# Side-chain swaps in a minibinder against the UvrC GIY-YIG domain

A phenylalanine on a loop, flanked by helices and close to the edge of a β-sheet, marked the binding site on the GIY-YIG domain of UvrABC system protein C from Pseudoalteromonas translucida. A 68-residue minibinder against this site was altered one swap at a time, and each candidate was compared with the working design, the best one so far. All structures and binding outcomes here were predictions, with no measurements behind them.

Target sequence: SEPGVYCMLDSDNQVIYVGKAKHLKKRVSSYFRSNITDSKTRVLVSNICNVEVTLTNTETEALLLENNLIKKYQPRYNI

Starting binder: QEIYDVRVEGDDFRFIVKIEDPSGSSSRAGMRVLIAPDMSAEEFRSMSFADKMTLYKARIRVLYAVLQ

Structure prediction before any mutation:
Amino acid sequence: SEPGVYCMLDSDNQVIYVGKAKHLKKRVSSYFRSNITDSKTRVLVSNICNVEVTLTNTETEALLLENNLIKKYQPRYNI
Amino acid sequence: QEIYDVRVEGDDFRFIVKIEDPSGSSSRAGMRVLIAPDMSAEEFRSMSFADKMTLYKARIRVLYAVLQ
């Protein structure tokens, strides 16, 4: 288990999505599957040039960090 | 704060370890997985979704190596 937060960045190094996970490797890897049918998810994925992950000690810490980063970056694809 | 550059199977990424005050603080590890490190933004945007997915799958394997 690797709880934490991930940021997806585009080719201009802008943070376009922030998420949290209980299992960072599993969650981040799940975005990169060939059978993505949701058009919004496909658009997000097509723009990803970098992924930055930050490990936290607990899931609660990951939630708080995620909220702070969403507030800070106002990522385009977070609704 | 320590910064490590690691190359795995032709991929480049930076592993960032944030070390806080050792008297009572914990450290956090972070990393950046570079999907297209030697490609212009214009070149990347011109790639098909299928070609991008092939690149992503190859590059994200670095995440498995570093976090294990």

At the start, the binder's third strand and the loop before it paired with the target's backbone from Cys49 to Leu55. Its second helix lay across the target's loop phenylalanine, Phe32, and the neighbouring helices.

## Phe49Val

The prediction for Phe49Val was greatly impaired binding. In the binder's second helix, Phe49 had rested against target Arg42, Val45 and Ser46. With valine, no reliable binding mode emerged, perhaps because a short, branched side chain could not cover the same surface.

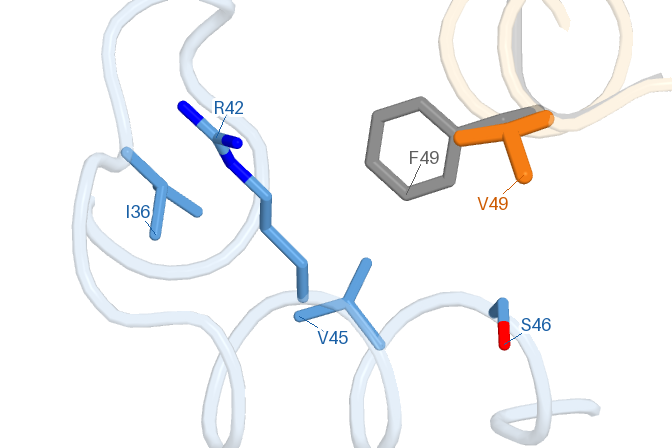
Phe49Val near target Ile36, Arg42, Val45 and Ser46, with the old side chain gray, the new one orange and target residues blue. These views use one predicted model apiece and draw its polar contacts as dashes; the text follows the consensus of the predictions, so the two can differ.

## Lys52Tyr

Relative to the working design, predicted binding deteriorated sharply with Lys52Tyr. The lysine, also in the second helix, had lain against target Ser46 and hydrogen-bonded to its backbone. This candidate could not be placed with confidence, suggesting that a rigid ring was a poor substitute for a flexible, amine-tipped chain.

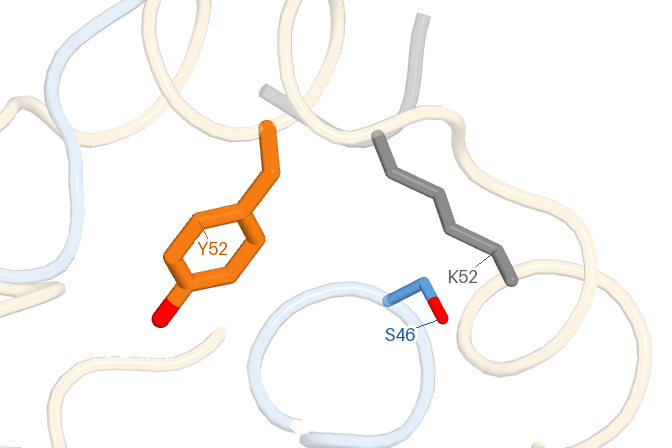
Lys52Tyr beside target Ser46, with the candidate laid onto the earlier design's pose.

## Phe49Asp

With Phe49Asp, modelled binding appeared greatly diminished. No convincing complex remained to show what replaced the ring's contacts with target Arg42, Val45 and Ser46. Aspartate might seem a natural partner for the arginine, but charge apparently could not make up for lost aromatic surface.

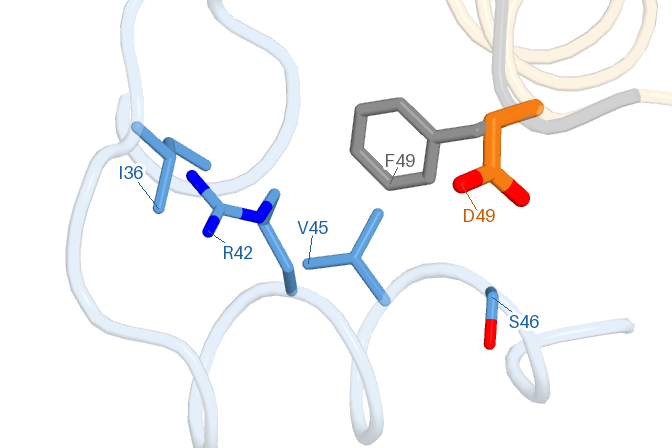
Phe49Asp with target Ile36, Arg42, Val45 and Ser46.

## Arg59Leu

Taken on its own, Arg59Leu was predicted to favor binding strongly, and this candidate became the working design. The arginine in the second helix had had no consistent partner, whereas leucine settled against target Val51, plausibly extending the nonpolar interface.

The binder also shifted, and its strand pairing slid by two residues. Binder Met31 exchanged its backbone bond with target Val53 for one with Leu55, to which binder Gly30 now also bonded. Binder Ala29 traded its own Leu55 bond for contact with target Asn57, and binder Arg28 lost its salt bridge to target Glu61. The gain may therefore have reflected the whole rearrangement.

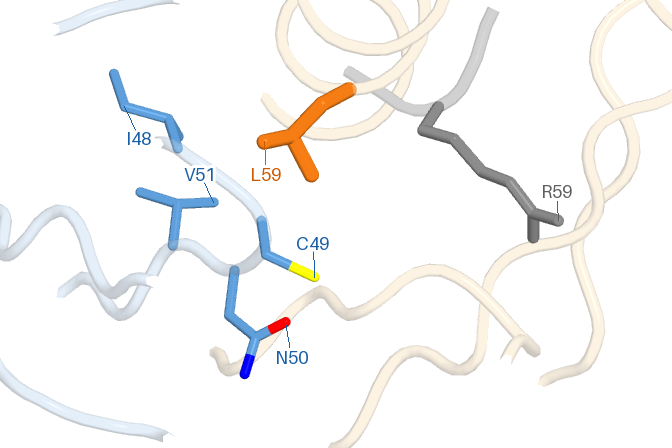
Arg59Leu with target Ile48, Cys49, Asn50 and Val51.

## Val33Ile

The prediction for Val33Ile was essentially unaltered binding, so valine stayed. Either residue in this third-strand position formed a backbone hydrogen bond with target Val53, an interaction that did not involve the added methyl group.

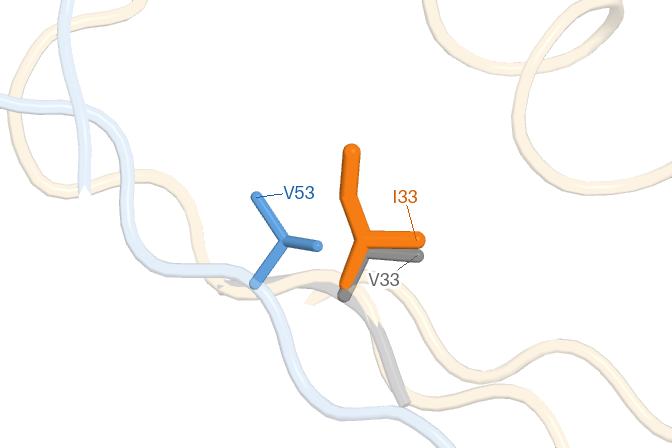
Val33Ile beside target Val53.

## Met31Phe

Predicted binding improved with Met31Phe, and the swap joined Arg59Leu in the working design. Both residues at this loop position bonded to the backbone of target Leu55 and leaned against it, so the ring may simply have offered a broader, firmer surface.

Elsewhere, binder Arg32 moved its packing from target Thr54 to Glu52, binder Val33 closed against target Val53, and binder Lys52 gained a bond to the backbone of target Ser46. Binder Met53 lost contact with target Val45 and Ser46.

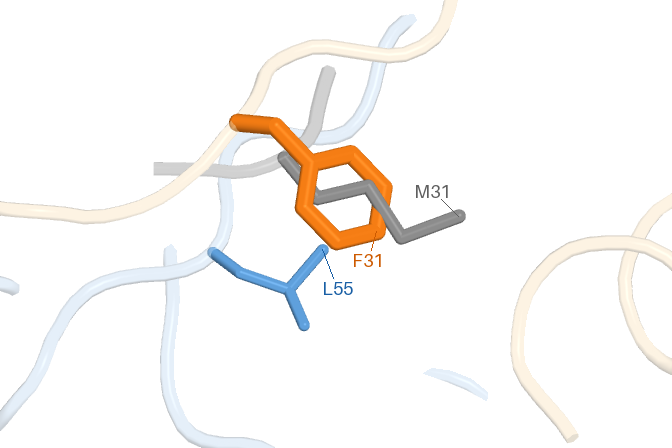
Met31Phe beside target Leu55.

## Arg45Tyr

In the presence of Arg45Tyr, computed binding appeared largely unaffected, and the swap was not kept. From the first helix, arginine had made a hydrogen bond to target Ser11 and a salt bridge to Asp12, while tyrosine found no lasting partner. Those polar links may have contributed little, since water competes for such groups.

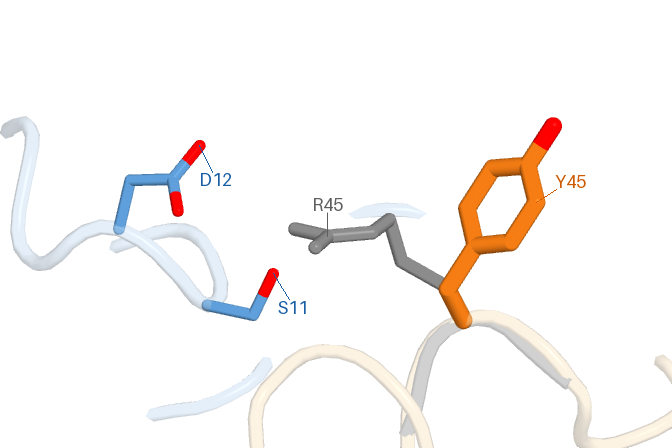
Arg45Tyr with target Ser11 and Asp12.

## Leu67Tyr

By itself, Leu67Tyr was predicted to disfavor binding strongly. Near the end of the second helix, leucine had touched target Lys25 and Val53, whereas tyrosine touched Val53 and Leu55. Binder Val33 also lost its packing against target Val53, and binder Met53 parted from target Arg33. The larger ring may have unsettled the fit of helix and strand.

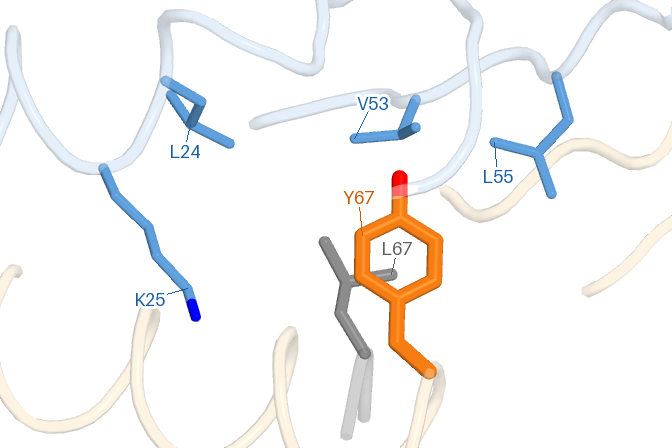
Leu67Tyr with target Leu24, Lys25, Val53 and Leu55.

## Phe49Tyr

For Phe49Tyr, the computed result was severely impaired binding. Phenylalanine in the working design had contacted target Arg42 and Ser46, but tyrosine kept only Ser46, and binder Met53 lost target Arg33. Together with the valine and aspartate results, this suggested a need for a large nonpolar side chain, with even an added hydroxyl unwelcome.

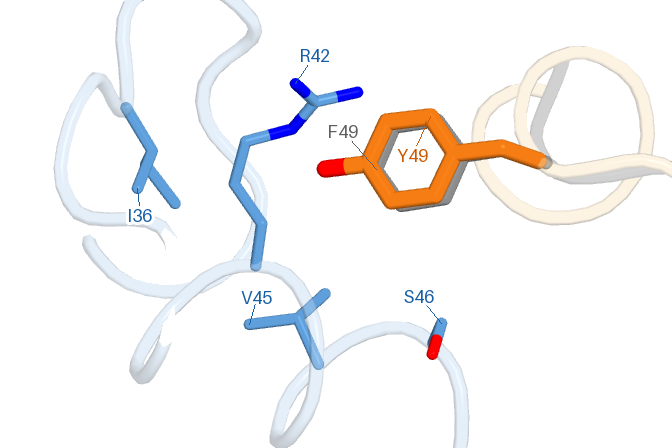
Phe49Tyr with target Ile36, Arg42, Val45 and Ser46.

## Ala29Pro

Against the working design, predicted binding fell steeply with Ala29Pro. The loop alanine had only grazed target Leu55, Thr56 and Asn57, and proline grazed Leu55 alone. Farther away, binder Met53 moved from target Phe32 to Val45 and Ser46, and binder Lys52 lost its hydrogen bond. Strand packing was gained at target Val51 but lost at Val53. Proline's constrained backbone may have distorted the loop and passed the strain along the interface.

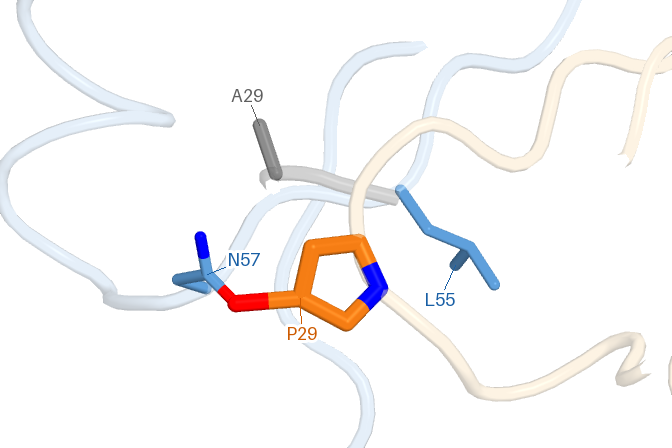
Ala29Pro near target Leu55 and Asn57, with the old binder laid onto the new pose.

## Ile35Leu

With Ile35Leu, modelled binding appeared about the same, and isoleucine was retained. Both isomers preserved the third strand's backbone bond to target Val51. Binder Met53 lost its contact with target Arg33 at no evident cost, so that loss alone probably did not explain the earlier setbacks.

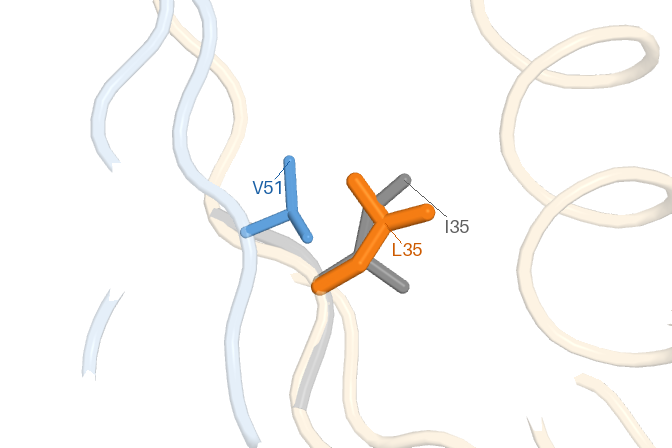
Ile35Leu beside target Val51.

## Leu34Arg

On its own, Leu34Arg was predicted to be roughly neutral for binding and was not carried forward. Arginine preserved this strand position's contact with target Glu52 and added a hydrogen bond to Asn13. Binder Val33, however, no longer nestled against target Val53, which may have offset any gain.

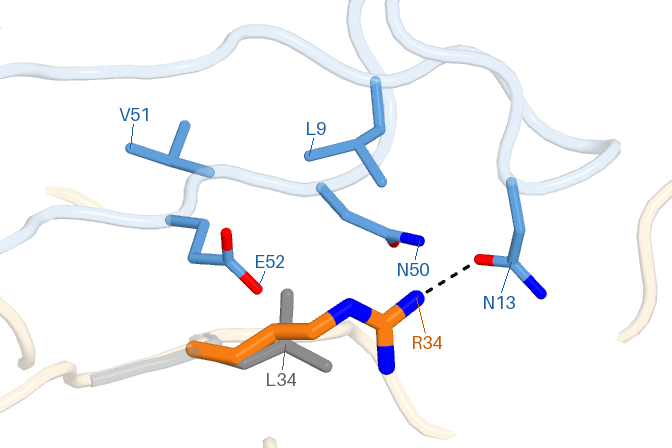
Leu34Arg with target Leu9, Asn13, Asn50, Val51 and Glu52.

## Leu34Asn

The prediction for Leu34Asn was impaired binding. Asparagine gave up target Glu52 and merely brushed Cys49 and Asn50. Binder Val33 lost its packing too, but that had also happened with arginine, so the likelier cause was that asparagine lacked the hydrocarbon surface to cover Glu52.

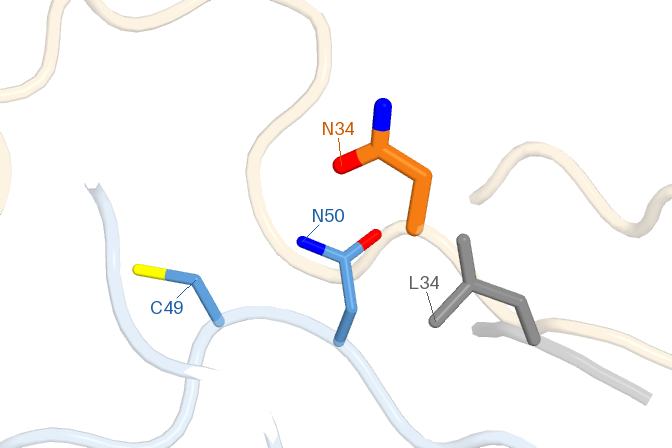
Leu34Asn near target Cys49 and Asn50, with the old binder laid onto the new pose.

## Tyr56Ala

Computed binding deteriorated drastically with Tyr56Ala. From the middle of the second helix, tyrosine had fitted against target Phe32, Val45 and Ile48 and hydrogen-bonded to the backbones of the latter two. Alanine left no dependable pose. Ring and hydroxyl went together, so their contributions could not be separated.

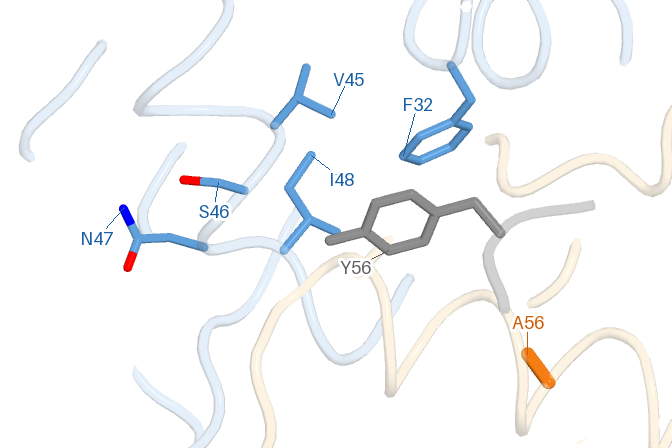
Tyr56Ala near target Phe32 and Val45 through Ile48, with the candidate laid onto the earlier design's pose.

## Arg45Ser

In the presence of Arg45Ser, predicted binding appeared little changed, and arginine stayed. Serine only skimmed target Ser11, losing the hydrogen bond there and the salt bridge to Asp12, while binder Met53 lost target Arg33. As with tyrosine, the arginine's polar links seemed dispensable.

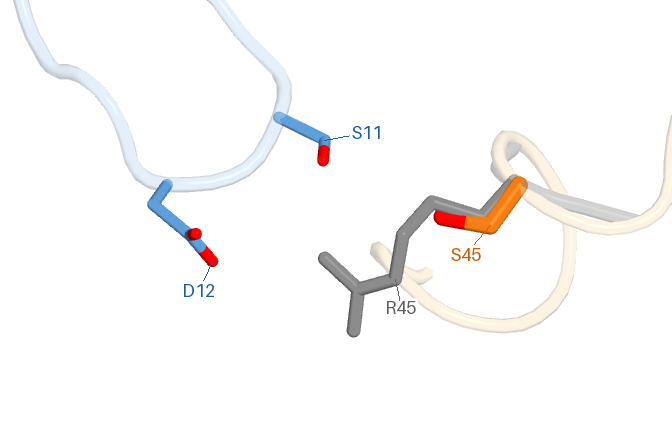
Arg45Ser with target Ser11 and Asp12.

## Gln68Met

Taken alone, Gln68Met was predicted to disfavor binding heavily. The terminal glutamine had made only glancing contact with target Lys25, and methionine held no stable contact. Yet the binder shifted: its Phe31 slipped from target Leu55 to Val53, its Arg32 left target Glu52, and its Glu20 approached that same negatively charged residue. Altered pairing and repulsion may have caused the decline, but the local contacts did not explain the shift.

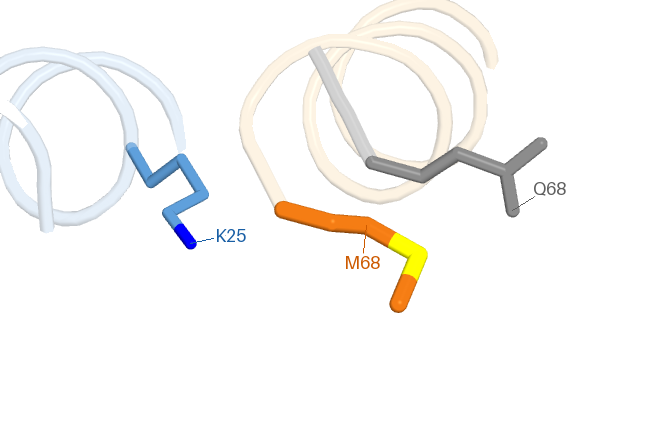
Gln68Met beside target Lys25.

## The resulting design

The best design carried Arg59Leu and Met31Phe. It was predicted to bind far better than the start, with a confidently modelled interface.

Final binder: QEIYDVRVEGDDFRFIVKIEDPSGSSSRAGFRVLIAPDMSAEEFRSMSFADKMTLYKALIRVLYAVLQ

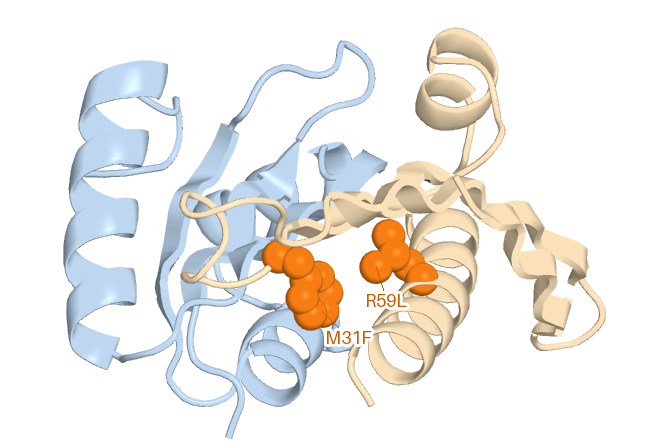
The whole final complex, with the target pale blue, the binder pale orange and the Arg59Leu and Met31Phe side chains as orange spheres.

## What this target wanted from a binder

The predictions favored a paired strand beside a largely nonpolar helix face. Binder positions 31, 33 and 35 made backbone bonds to target Leu55, Val53 and Val51, respectively. Phenylalanine was preferred to methionine at 31, similar aliphatic residues were tolerated at 33 and 35, and position 34 did best with a side chain able to lie against target Glu52.

On the binder's helix, the predictions favored phenylalanine at 49 against target Arg42 and Ser46, lysine at 52 beside Ser46, and tyrosine at 56 among target Phe32, Val45 and Ile48. Leucine suited both position 59, against target Val51, and position 67, against target Lys25 and Val53. Binder position 45 was permissive despite its salt bridge.

The changes to avoid, as modelled, were smaller or more polar residues at 49, truncation at 56, tyrosine at 52 or 67, asparagine at 34, proline at 29 and methionine at 68. The last two showed that even a lightly engaged position could be costly to change.